# A nanobody interface on a Candidatus Cloacimonadota transcriptional regulator

A loop phenylalanine, gripped in the starting model by the nanobody's N-terminus, CDR1 and CDR3, distinguished this site on a transcriptional regulator from Candidatus Cloacimonadota. All structures and binding effects described here came from computation, and none was measured.

Target sequence (possibly a single domain): MPRIWRKRQERYRLEGQRCKSCGKPIFPKRLVCPYCGGRELEDELMPDTGKIITYTTVYVGPKFMLLETPYIIAVVELENGVRITTQLVDVAPEEVAIGKKVNIVFRKLQEEGKTGVIAYGYKAQLV

Starting nanobody: EVQLVESGGGLVQAGGSLRLSCAASGSIIIFAEIGWYRQAPGKQRVVVASIILADFIYYSNSVKGRFTISRDNAKNTVYLQMNSLKPEDTAVYYCWLDFLNILQYWGQGTQVTVSS

Numbering is sequential along each chain, with no antibody scheme applied. All replacements were in the binder, and each trial was built on and compared with the parent, the best design up to that point.

## Loop and strand contacts of the CDRs

Trial 1 introduced I34V/L103Y. Ile34 in CDR1 had no persistent contact, while Leu103 in CDR3 lay against target Phe64 and Met65. One would have expected the variant to bind about as tightly as the parent, which was retained. Tyr103 kept both contacts and hydrogen-bonded to target Gln110, with no evident net benefit.

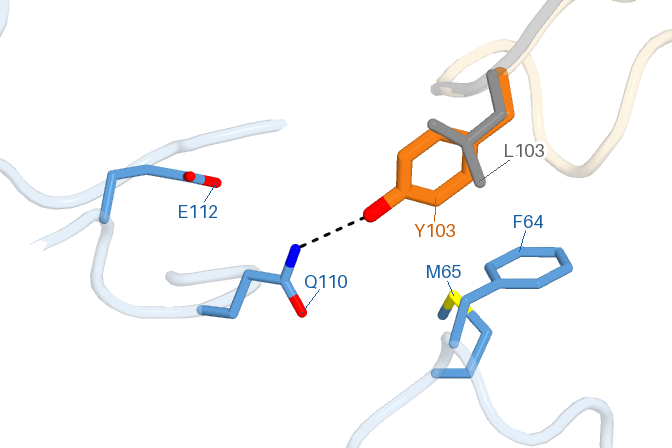
L103Y near target Phe64, Met65 and Gln110, with the old side chain gray, the new one orange and target residues blue. Throughout, dashed lines are the polar contacts of just the one model drawn; a bond that most other predictions lack is treated as absent in the text.

Trial 2 made L53I/L100S. Leu53 in CDR2 had touched target Thr54, Thr56 and Val75, and Leu100 in CDR3 had touched target Ile73, Thr85 and Thr86. Predicted binding was far looser, and the pair was dropped. No reliable complex emerged. Serine probably left a nonpolar patch uncovered, although altered branching at position 53 could also have mattered.

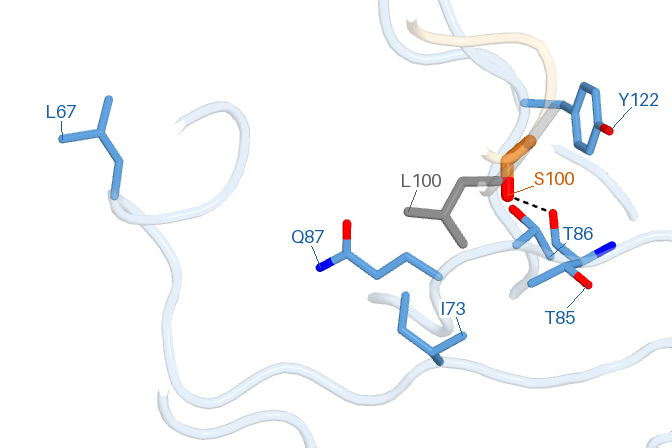
L100S near target Ile73, Thr85 and Thr86.

Trial 3 combined F56W/N101S. Phe56 in CDR2 had rested on target Ile53, Thr54 and Arg83, and Asn101 in CDR3 had hydrogen-bonded to the target's Thr85 backbone. The mutant was predicted to bind much as the parent did and was not adopted. Trp56 kept Ile53 and Arg83, while Ser101 traded the hydrogen bond for contact with target Tyr122, suggesting that both positions had some latitude.

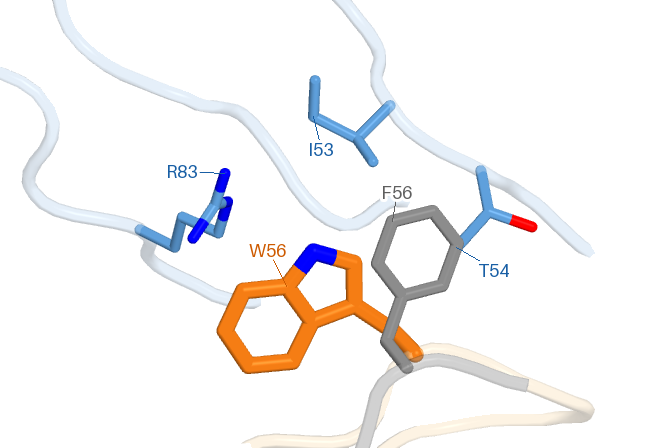
F56W beside target Ile53, Thr54 and Arg83.

Trial 4 introduced L53H/F99Y, changing the leucine on target Thr54, Thr56 and Val75 and the CDR3 phenylalanine on target Pro62 and Met65. Weaker binding was expected, so the parent stood. The binding geometry was uncertain, but both replacements added polar atoms to largely nonpolar contacts, where shedding water may have been costly.

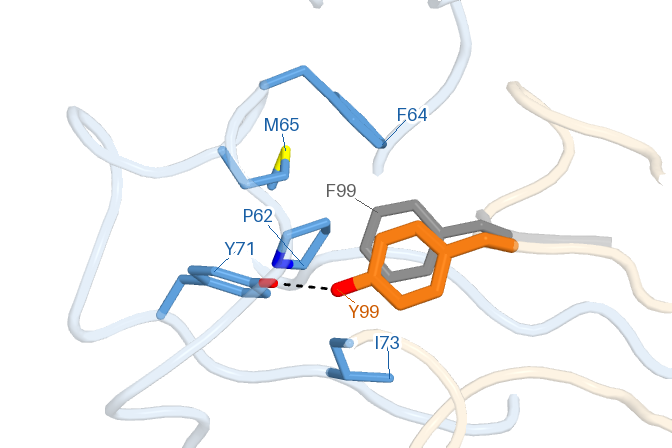
F99Y near target Pro62, Phe64 and Met65.

Trial 5 made Y58W/I102N. Binder Tyr58 had packed against target Tyr35, and Ile102 against target Leu109. The modelled outcome was looser binding, and neither replacement was kept. Without a dependable structure, a poorly fitting indole and the loss of a hydrophobic partner for Leu109 were both plausible causes.

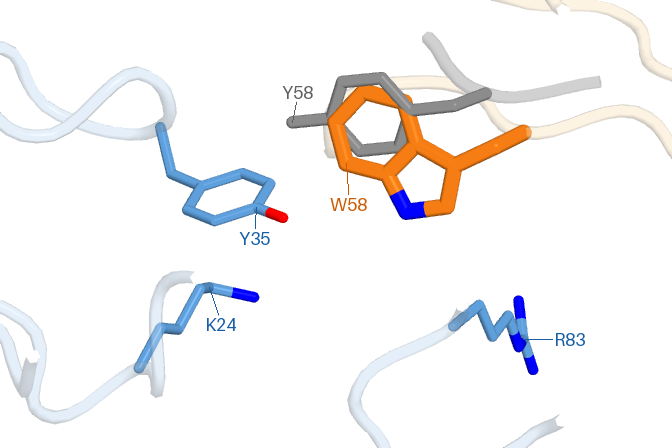
Y58W near target Lys24, Tyr35 and Arg83.

Trial 6 combined L100I/L103D. The first leucine had covered target Ile73, Thr85 and Thr86, and the second target Phe64 and Met65. The mutant was predicted to bind less avidly and was discarded. It could not be placed with confidence. A carboxylate beside phenylalanine and methionine was a likely liability, though the isoleucine's effect was not isolated.

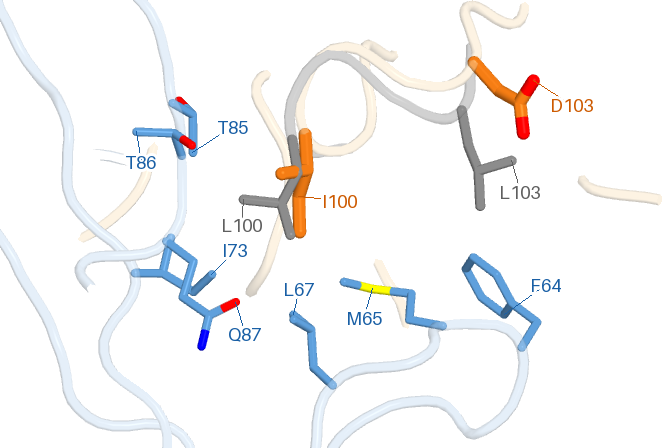
L100I/L103D near target Phe64, Met65, Ile73 and Thr85.

Trial 7 introduced I52E/N101S, removing the CDR2 isoleucine on target Val75 and the asparagine bonded to the target's Thr85 backbone. One would have expected much weaker binding, and the parent remained. No convincing arrangement was found. Because Ser101 had been tolerated in trial 3, a charge against Val75 was the likelier cause.

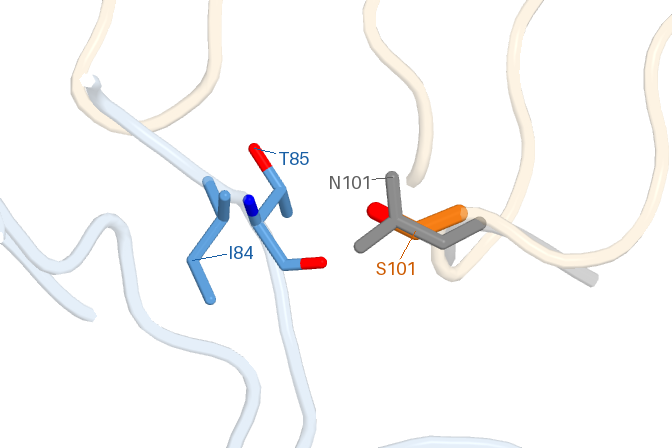
N101S near target Ile84 and Thr85, with the variant laid onto the earlier design's pose.

Trial 8 made F99H/N101I. Phe99 had contacted target Pro62 and Met65, and Asn101 the target's Thr85 backbone. Binding was computed to be looser, and the variant was set aside. Its placement was unresolved. Histidine offered a smaller, more polar ring, and the isoleucine side chain could not hydrogen-bond, so either may have contributed.

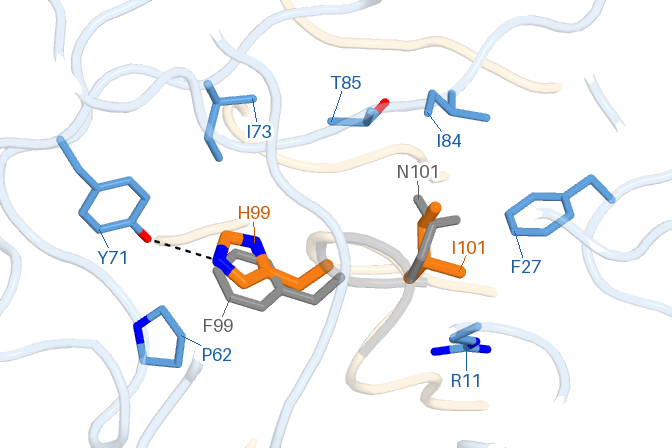
F99H/N101I near target Pro62, Ile84 and Thr85.

Trial 9 combined I52F/F99I, exchanging the residue types that met target Val75 and target Pro62 and Met65. The mutant was predicted to bind far less avidly and was rejected. No trustworthy complex was obtained. Both positions remained hydrophobic, which suggested that shape also mattered at one or both.

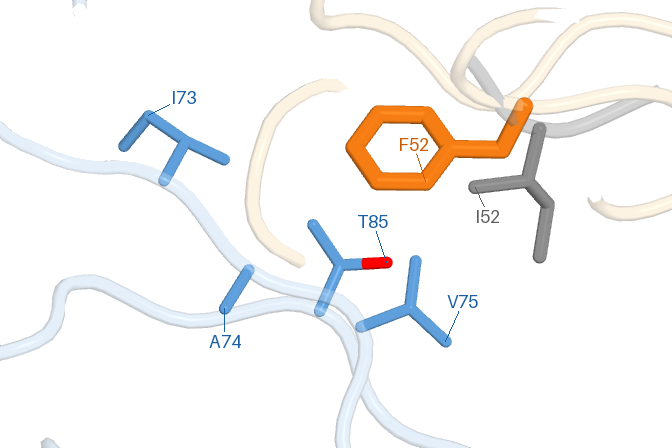
I52F near target Ile73, Val75 and Thr85.

## CDR1 and the middle and base of CDR3

Trial 10 introduced F31T/N101T/Q104E. Phe31 in CDR1 had lain on target Val58 and Ile73, Asn101 had bonded to the target's Thr85 backbone, and Gln104 had grazed target Pro28. Much tighter binding was expected, and this variant became the parent. Thr31 preserved the phenylalanine's partners. Thr101 kept the hydrogen bond and added packing on target Phe27 and Ile84, while Glu104 formed a salt bridge with target Arg30. Charge pairing and threonine's combined hydroxyl and methyl groups offered plausible explanations, but no replacement could be credited alone.

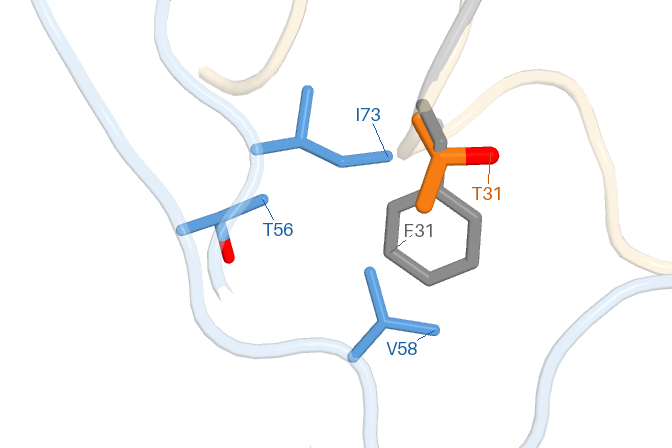
F31T beside target Thr56, Val58 and Ile73.

Trial 11 made L100Y/E104D. Leu100 now touched target Met65, Ile73, Thr85 and Thr86, and Glu104 paired with target Arg30. Predicted binding was far looser, so the parent was kept. Tyr100 hydrogen-bonded to target Tyr71 but left both threonines, and Asp104 lost the salt bridge. Aspartate was probably too short to reach Arg30, and the tyrosine may also have shifted the interface.

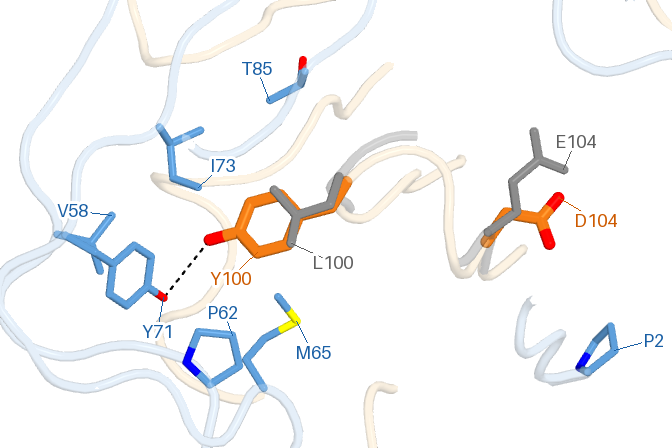
L100Y/E104D near target Pro2, Met65, Tyr71 and Ile73.

Trial 12 combined L100F/I102A. Leu100 had the same partners, while Ile102 only brushed target Leu109, Gly121 and Tyr122. The mutant was predicted to bind less avidly and was not retained. Phe100 reached target Phe64, Tyr71 and Gln87 but lost Thr85, and Ala102 barely met Leu109. As in trial 11, binder Ile28 left target Phe64 and binder Leu53 left target Thr56, hinting that a ring at position 100 disturbed packing elsewhere.

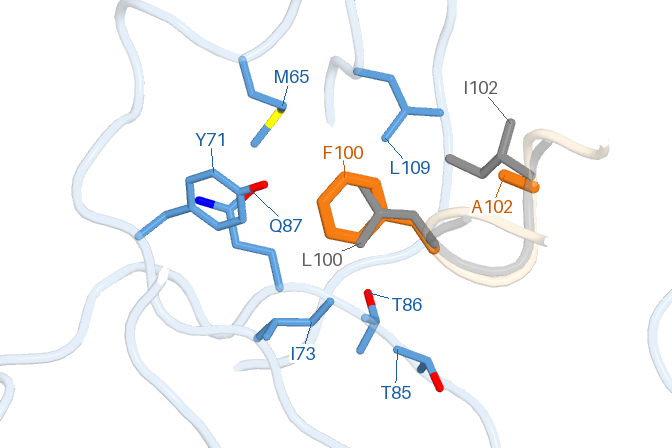
L100F/I102A near target Met65, Tyr71, Ile73 and Leu109.

## CDR2 and the interface margins

Trial 13 introduced A54G/D98L at CDR2 and CDR3 positions that lacked stable contacts. One would have expected tighter binding, and the variant became the parent. Gly54 merely grazed target Thr54, and Leu98 target Pro28, while some contacts elsewhere were lost, so contacts did not explain the gain. Greater backbone freedom or removal of a poorly solvated charge might have helped.

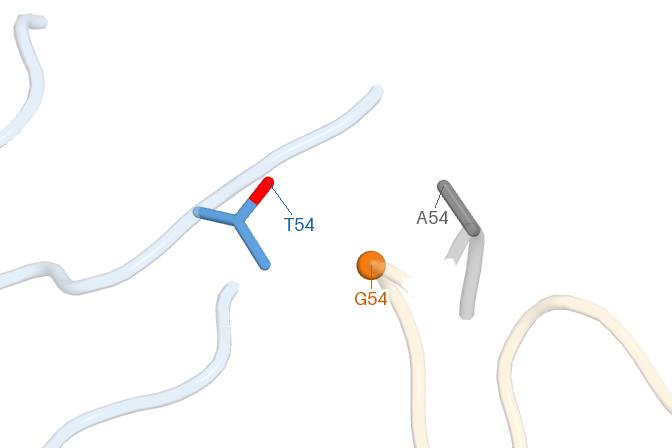
A54G beside target Thr54.

Trial 14 made F56L/I102L. Phe56 had packed on target Ile53 and Thr54, and Ile102 had lightly touched target Tyr120 and Gly121. Modelled binding was on par with the parent, which stayed. Leu56 met target Ile53 and Val75, and Leu102 remained peripheral. Position 56 apparently did not require a ring.

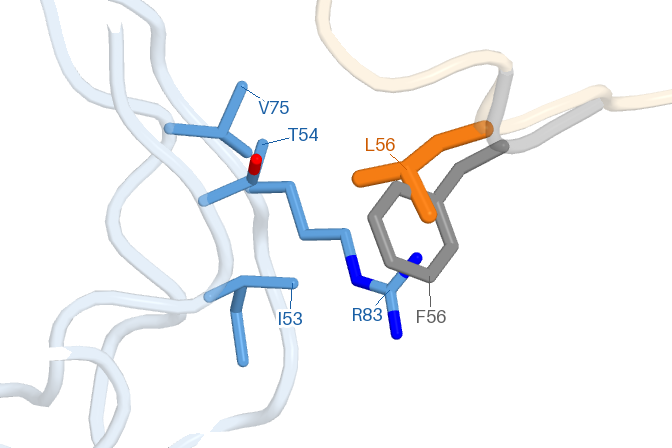
F56L near target Ile53, Thr54 and Val75.

Trial 15 combined I52W/F56Y, replacing the residues on target Val75 and on target Ile53 and Thr54. The mutant was predicted to bind as the parent did and was not carried forward. Trp52 added target Arg83 and Ile84, and Tyr56 hydrogen-bonded to the target's Ile53 backbone, without net gain. Tolerance of tryptophan here argued against bulk at position 52 as the sole cause in trial 9.

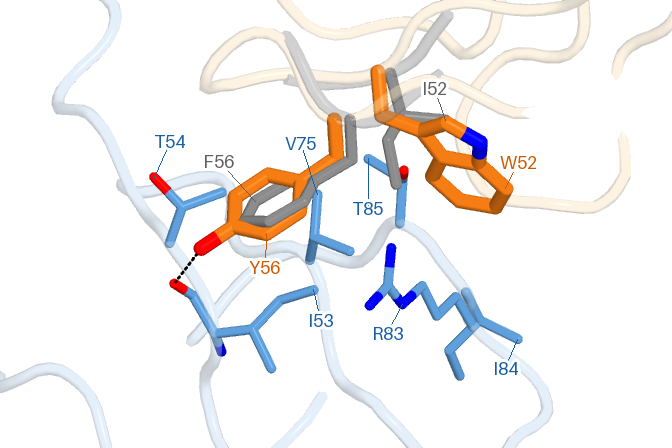
I52W/F56Y near target Ile53, Val75, Arg83 and Ile84.

Trial 16 introduced I29F/L103Y. Ile29 in CDR1 had no lasting contact, and Leu103 lay on target Phe64. Tighter binding was expected, and both replacements were kept. Tyr103 packed on target Phe64, Leu109 and Gln110 and hydrogen-bonded to Gln110. Phe29 made no steady contact, but binder Ser27 gained a hydrogen bond to the target's Gly61 backbone. Since L103Y had brought no net gain in trial 1, the improvement may have depended on the changed parent or on Phe29 reshaping CDR1.

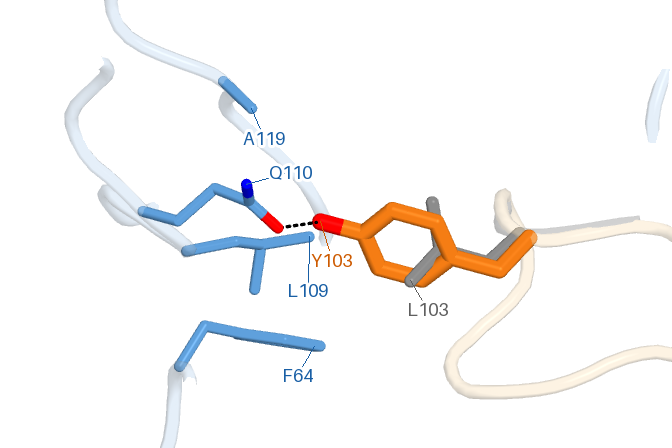
L103Y near target Phe64, Leu109 and Gln110.

## The assembled interface

The best design carried I29F/F31T/A54G/D98L/N101T/L103Y/Q104E. It had a confidently modelled interface and was predicted to bind far more tightly than the starting nanobody.

Final nanobody: EVQLVESGGGLVQAGGSLRLSCAASGSIFITAEIGWYRQAPGKQRVVVASIILGDFIYYSNSVKGRFTISRDNAKNTVYLQMNSLKPEDTAVYYCWLLFLTIYEYWGQGTQVTVSS

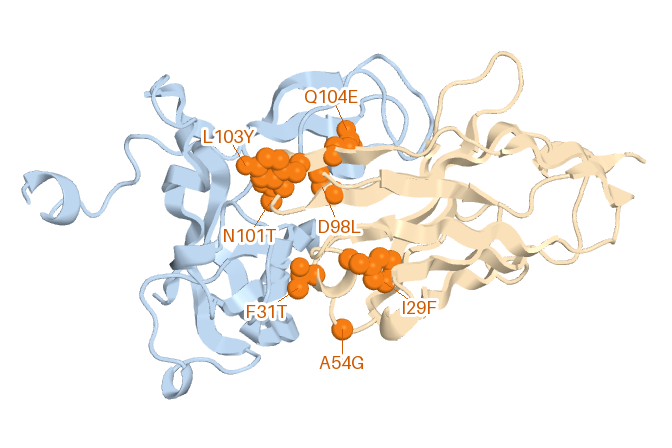
The final complex, with the target pale blue, the binder pale orange and side chains differing from the start as orange spheres.

The predictions favored nonpolar cover of the target's Pro62, Phe64 and Met65 loop by binder Ile28, Phe99 and Leu100, with Tyr103 extending to target Gln110. On the target's strands, they favored Leu53, a small Thr31 and hydrophobic residues at binder positions 52 and 56, the latter accepting several shapes. Binder Thr101 suited target Phe27, and Glu104 had the reach to pair with target Arg30. The untested framework residues Tyr37, Gln44, Val46 and Val47 held the target loop from Val32 to Gly37.

Although replacements were never tested singly, the predictions argued against placing charges beside target Val75 or Phe64, shortening binder Glu104, and replacing binder Leu53, Phe99 or Leu100. Additional contacts alone did not reliably improve predicted binding.